Substitutions in a minibinder against a RinA family activator

The target was a phage transcriptional activator of the RinA family, from Halanaerobium.

Target sequence: MEPEIKERIEEQLKNYPFLKSKIKITTNKIAHQEDYAAQAIDYSKIPGGKTNSVYSDVEEFVQNKLDKHPELIELIMRKERIDAALECLTYKEKRLVRYKYFEDMTDNEVSDKMRELELQTFSIRNDSTIRDYSSTTIQRMKKKVLEKLQKVGL

The site was a largely helical surface, with exposed hydrophobic side chains bordered by charged ones. The starting design was an 87-residue minibinder with four helices.

Starting sequence: MASRPLRLKRRLKRKLRRRLGSALSPRAELLFSLQFSFFDDDDDVDFDEDDVERRFDRALNRFVSGEISPRQFFVQLIEIFQSISSR

Modelled complex:
């Protein structure tokens, strides 16, 4: 994998928590913003069809809120792209991404967290084999994860 | 194999599209389906799928019937998906 491509994917993953928080904050603002003109519409007084009124009211709501938050669609699309790419990963690979990139751990810290996870799942799996997660193993998994994410277009 | 949270997310998205039809703009669909993207896809989180779907169906039915506004529907989606977070 080219170093520039690796760095671009890693930067997207490192920014994912910020992206998620900004979208969440913005949607909470949308949920609580006063829109007096839109709130004054009384659907019981609109003759002819609630279904047609629902569609136009939705589009008016969407236009109003997106005008006030012009960056939101780009943020949503960036998050959805990352979410879709992560669907190609196994459970343990998703946990590695979480620890390494979302929680910004060192490889040694990731190694410790993955060992904890193995012990928790070992007791549930009733499995006689316990995997080790050396820092070399973490590097190997990270490389495989980044290659998978590149392949699906991240 | 898709996880339980992912399968539920896909099912709820399908219901939204079916009830509101293809008449919604792409921007409207993105905005109203946004809360599904906060749906925790961690397979080790236990939650009541039937309760989530029932609450979603009720909110969607009230919205389509005109009982609640687009803003009220948006708020209810936030409340539903935050209630399944265990973190």

Binder helices 2 and 4 lay against target T27, A31, V58, F61, V62, I73 and I76, while an acidic loop reached target R95 and R98. All structures and binding outcomes here were computed, and none was measured. Each variant was made from, and compared with, the best design so far, called the reference.

1. The first variant combined R to K at position 19, L to K at 20, L to M at 24 and S to Y at 69, for a large predicted loss. Binder L20 had rested on target Y55, and binder L24 on target V58. A charge at 20 may have suited that aromatic contact poorly, but no reliable complex emerged to check this.

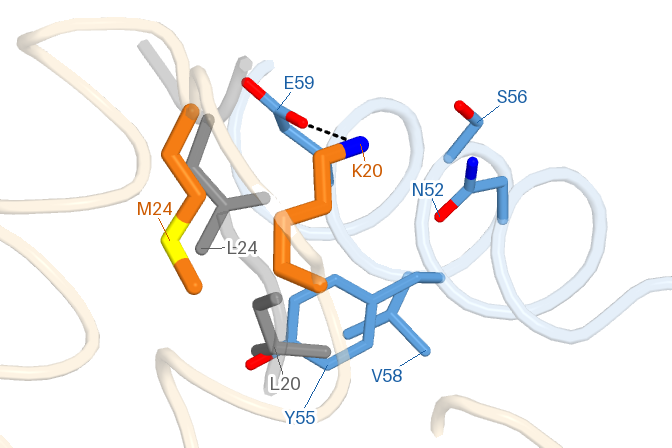
L to K at 20 and L to M at 24 near target Y55 and V58, with old side chains gray, new ones orange and target residues blue. Dashes in these pictures mark polar contacts in a single prediction; the text counts only contacts that most of the models share.

2. With L to F at position 6, G to Q at 21, A to R at 28 and R to A at 71, the predicted effect was strongly negative. The binder could not be placed with confidence. Its small A28 had sat against target V62, where a long, charged arginine plausibly lacked room.

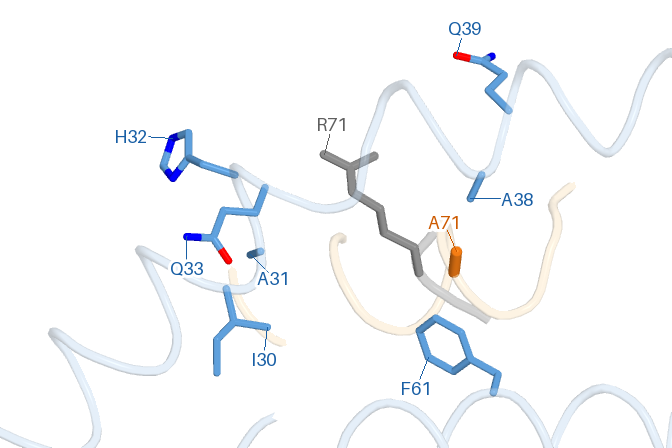
R to A at 71, beside target A31, Q33 and F61.

3. A variant carrying A to M at position 28, S to H at 37, S to M at 69 and R to E at 87 underperformed badly in silico. Binder S37 had hydrogen-bonded to target K79, and position 28 again grew bulkier. Removing the like-charge pairing of binder R87 with target R98 did not save the set, whose binding mode was uncertain.

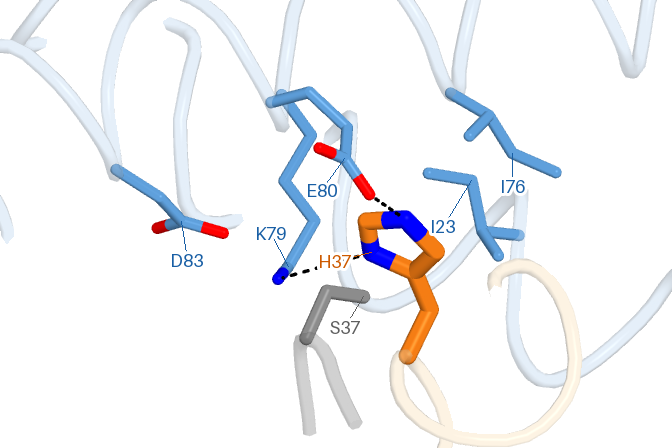
S to H at 37, near target I76, K79 and E80.

4. V to A at position 75, alone, gave a predicted gain and became the reference. Both side chains in helix 4 touched target A31, so the smaller one may have let the helix settle more comfortably. Elsewhere, binder R27 traded a hydrogen bond to target Q63 for packing against I73, and binder D44 added a salt bridge to target R98.

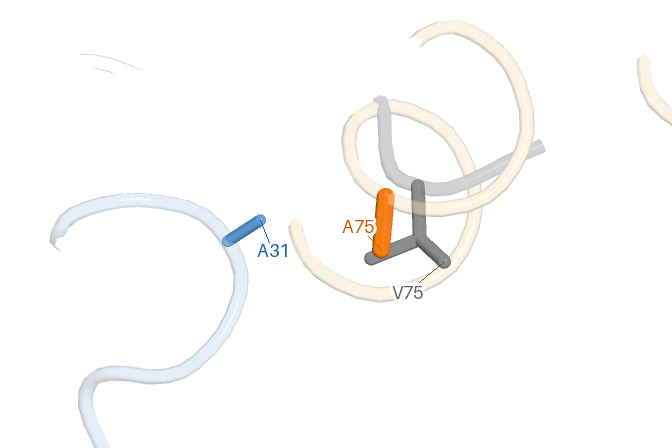
V to A at 75, facing target A31.

5. A to P at position 2 was essentially neutral in silico, and the reference was kept. Neither residue at this end of the binder made lasting contact with the target.

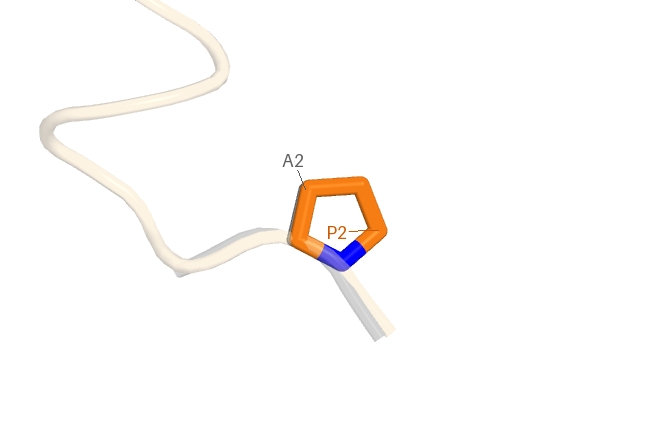
A to P at 2, with no target residue close enough to draw.

6. A large predicted loss followed A to R at position 23, Q to E at 35, F to W at 38 and S to E at 85. Binder F38 had lain among target K20, I23, K24 and K79. Tryptophan may have been too large there, though without a trustworthy model the cause stayed open.

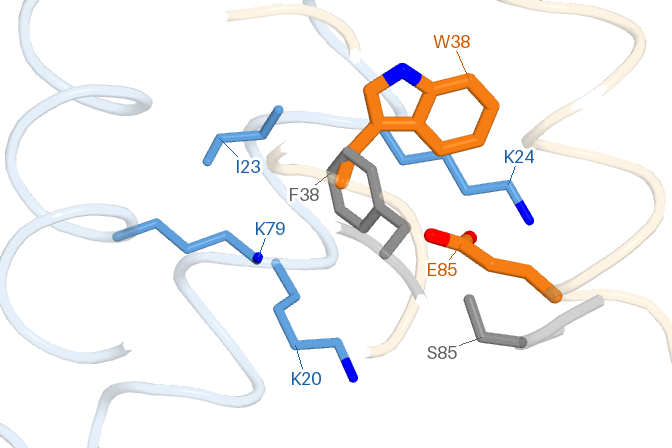
F to W at 38 and S to E at 85, near target K20, I23, K24 and K79.

7. Together, L to V at position 24, A to S at 28, L to Q at 31 and R to Y at 71 had a strongly negative predicted effect. No convincing arrangement remained. Binder A28 and L31 had both covered target V62, and polar replacements would be expected to suit that nonpolar surface less well.

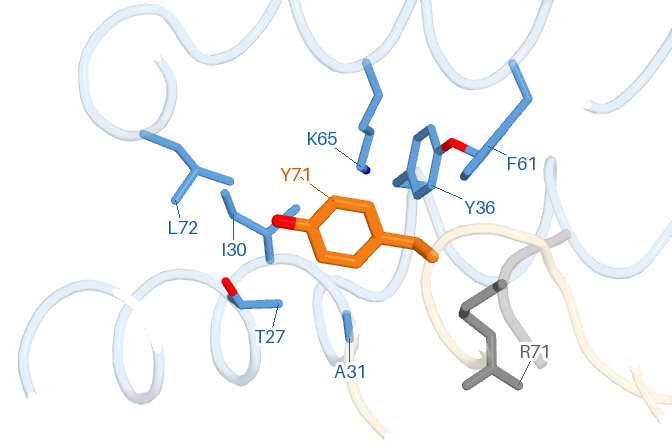
R to Y at 71, among target I30, A31 and F61.

8. The single substitution P to A at position 70 brought a large predicted loss. At the start of binder helix 4, proline had touched target D57 and F61. Alanine kept both, reached V58 and added a backbone hydrogen bond to D57. Binder R27, L30 and R71 lost packing against target I73, I76 and A31, respectively, but the contacts did not clearly explain so large a drop.

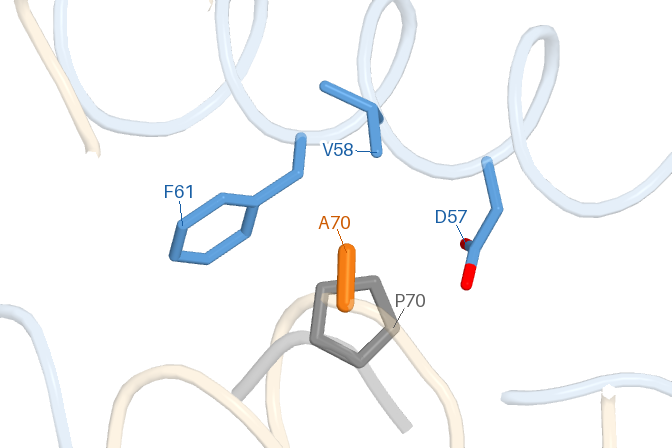
P to A at 70, against target D57, V58 and F61.

9. Combining R to Y at position 27, V to W at 64, R to M at 71 and I to N at 78 produced a variant that greatly underperformed in silico. Its placement was unresolved. Methionine could not reproduce the side-chain hydrogen bond from binder R71 to the target A31 backbone, and asparagine replaced a hydrophobic residue lying on target T27 and N28. Neither change was isolated.

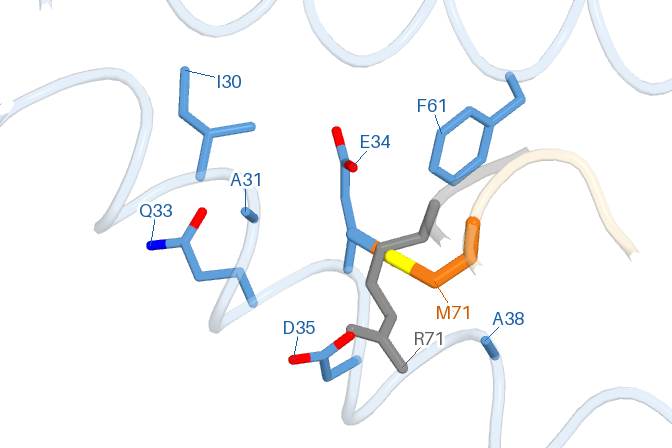
R to M at 71, near target A31, E34 and F61.

10. For R to M at position 27, Q to R at 35, F to A at 63 and A to S at 75, the predicted loss was large. There was no dependable structure to inspect. Possible causes included uncovering target V54 and V58, which binder F63 had contacted, and placing a hydroxyl against target A31.

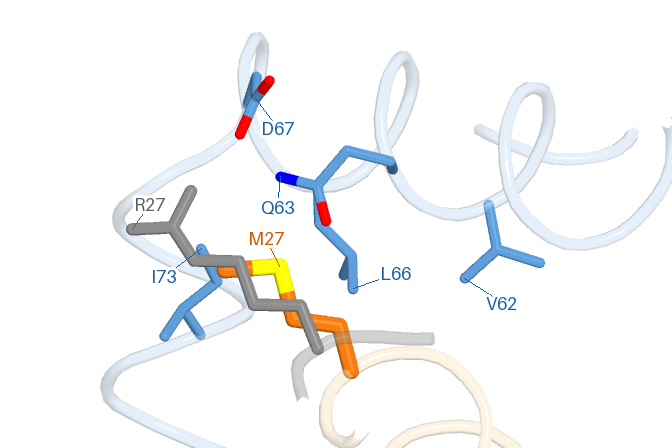
R to M at 27, near target Q63, L66 and I73.

11. With M to G at position 1, L to A at 34, D to E at 44 and F to L at 63, the variant outperformed the reference in silico and replaced it. Binder E44, longer than aspartate, kept the salt bridge to target R95, lost that to R98 and hydrogen-bonded to Y91. Binder A34 held target I76 but released I23, binder L63 still met target V54 and V58, and position 1 stayed free. Binder D40 and D41 gained salt bridges to target K79 and K20. Better charge pairing may have helped, but no one substitution could be credited.

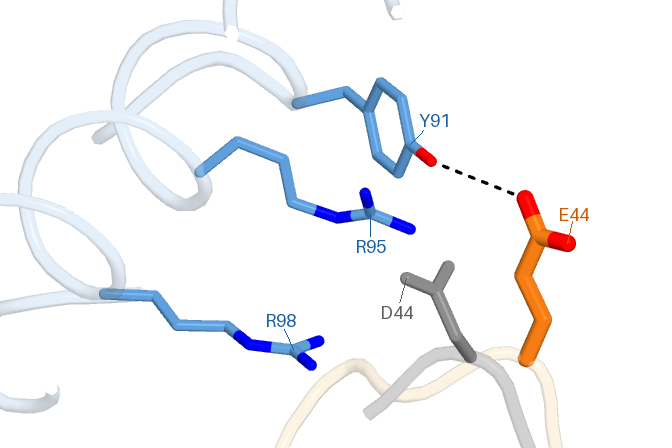
D to E at 44, beside target Y91, R95 and R98.

12. L to K at position 24, S to A at 25, R to E at 27 and Q to A at 82 led to a large predicted loss. Binder S25 had hydrogen-bonded to target E59, and binder Q82 to target N28. Alanine side chains can form neither bond, which may partly explain why no well-defined complex appeared.

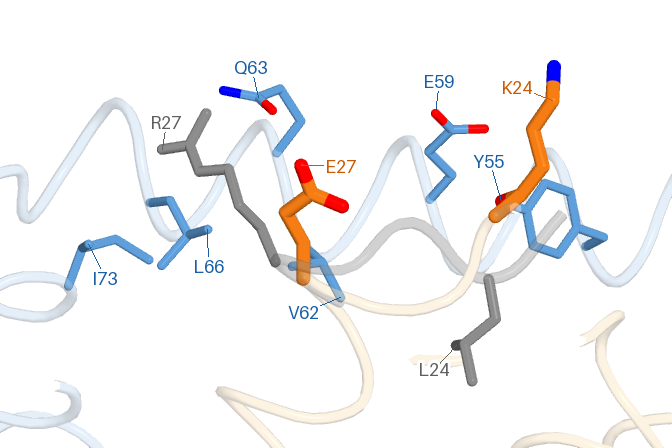
R to E at 27 and L to K at 24, near target Y55, E59 and L66.

13. For L to I at position 30, P to A at 70, R to G at 71 and I to V at 78, the predicted effect was positive, making this the reference. Binder I30 spanned target I73, I76 and M77, where leucine had met only I76. Binder V78 kept target T27 and exchanged N28 for A31. Binder A70, with the amide hydrogen that proline lacks, again made a backbone hydrogen bond to target D57. Binder G71 gave up the bond to target A31 and only grazed E34 and F61. Since alanine at 70 had fared badly alone, its effect apparently depended on the surrounding sequence.

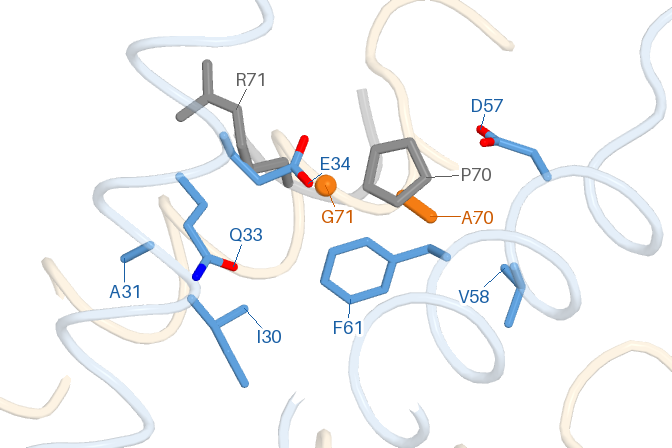
P to A at 70 and R to G at 71, near target A31, D57, V58 and F61.

14. R to L at position 27, L to Y at 31, F to W at 32 and L to V at 63 together underperformed by a wide margin in silico. Both new aromatics reached target V62, but binder I30 lost target I76 and M77, and binder K9 lost its salt bridge to target E80. The added bulk may have displaced helix 2.

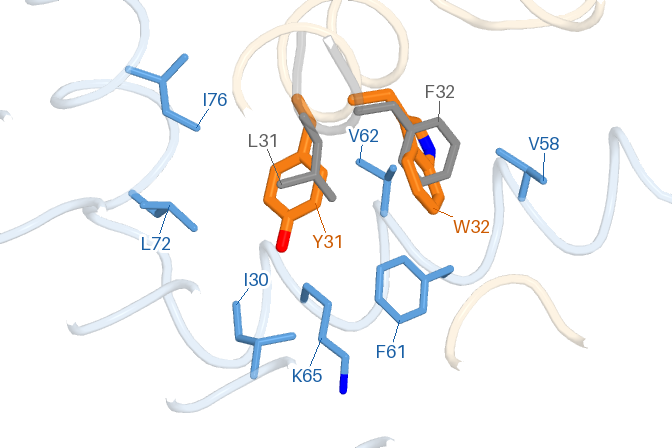
L to Y at 31 and F to W at 32, against target V58, F61, V62 and L72.

15. On its own, I to Q at position 30 gave a predicted loss. Glutamine retained target I73 but lost I76 and M77, and a new contact between binder L31 and target L66 did not compensate. This hydrophobic patch seemed to prefer a branched hydrocarbon to a polar amide.

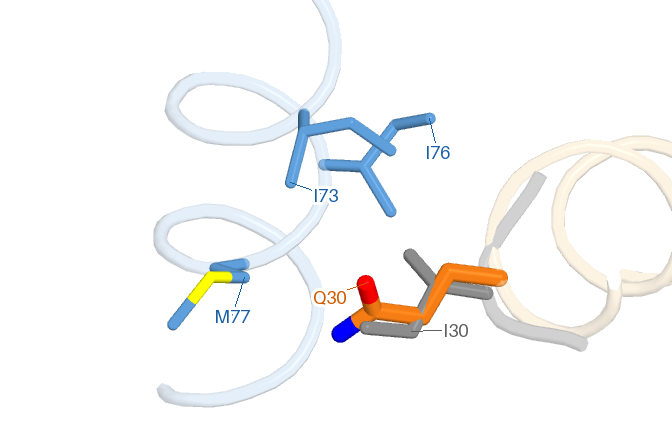
I to Q at 30, facing target I73, I76 and M77.

16. After L to N at position 6, A to M at 23, L to S at 31 and F to Q at 39, the predicted effect was strongly negative. Binder L6 had leaned on target E87, and binder A23 on target Y55, while positions 31 and 39 had made little or no contact. The variant had no credible docked geometry. Making three hydrophobic residues polar might have disturbed the binder's own fold.

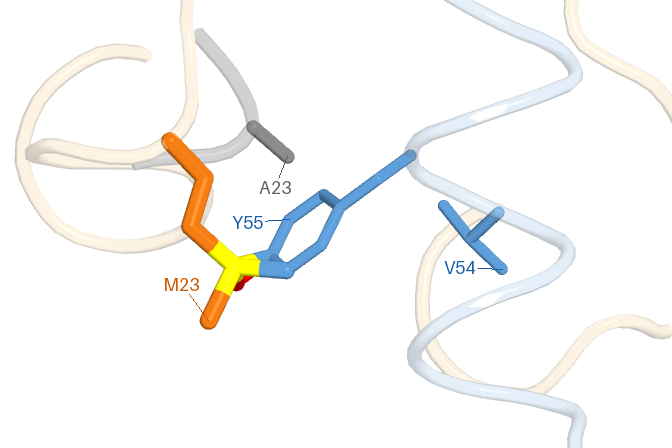
A to M at 23, beside target V54 and Y55.

17. F to Y at position 32, A to R at 34, E to D at 44 and A to G at 70 produced a large predicted loss. Binder G70 kept the backbone hydrogen bond but no longer packed against target D57, V58 and F61. Binder R34 brought a charge against target I23 and I76. Either could have hurt, whereas binder Y32 kept its partners and position 44 had no persistent contact before or after.

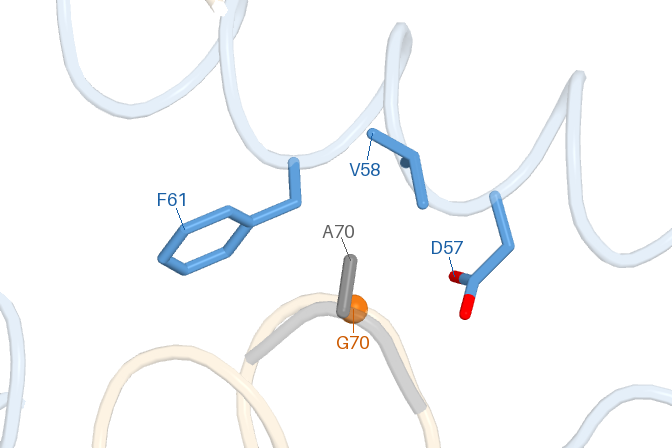
A to G at 70, near target D57, V58 and F61.

The best design was variant 13, which carried the substitutions of variants 4, 11 and 13 and far outperformed the start in silico.

Final sequence: GASRPLRLKRRLKRKLRRRLGSALSPRAEILFSAQFSFFDDDDEVDFDEDDVERRFDRALNRLVSGEISAGQFFAQLVEIFQSISSR

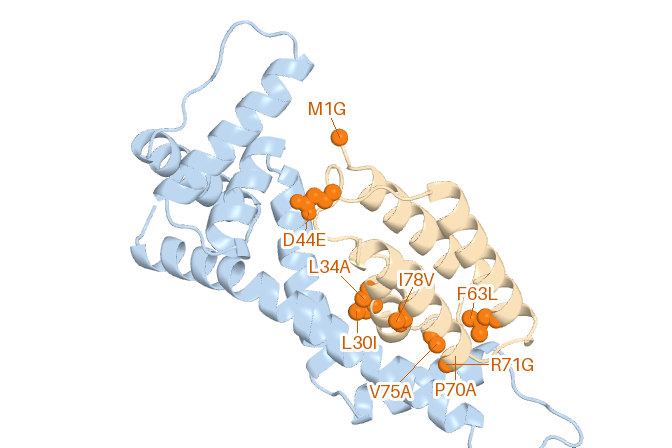
The final complex, with the target pale blue, the binder pale orange and side chains that differ from the start as orange spheres.

The predictions favored compact hydrophobic residues on binder helices 2 and 4. In helix 2, I30 covered target I73, I76 and M77, with alanines at 28 and 34 against target V62 and I76. Binder F32 and F74 supplied aromatic rings around target F61. In helix 4, alanine was preferred to valine at 75, and V78 met target T27 and A31. Alanine at 70 offered packing and a backbone hydrogen bond to target D57, but accompanied a predicted gain only alongside other substitutions. Around this core, the best design paired binder K9, S37 and Q82 with target E80, K79 and N28.

The predictions disfavored polar or charged residues on the hydrophobic patches, extra bulk at binder positions 28, 31 and 32, glycine at 70 and the removal of peripheral hydrogen bonds at 25 and 82. The preferences at 30 and 75 rested on single substitutions, while the others came from combined changes or modelled contacts and were less certain.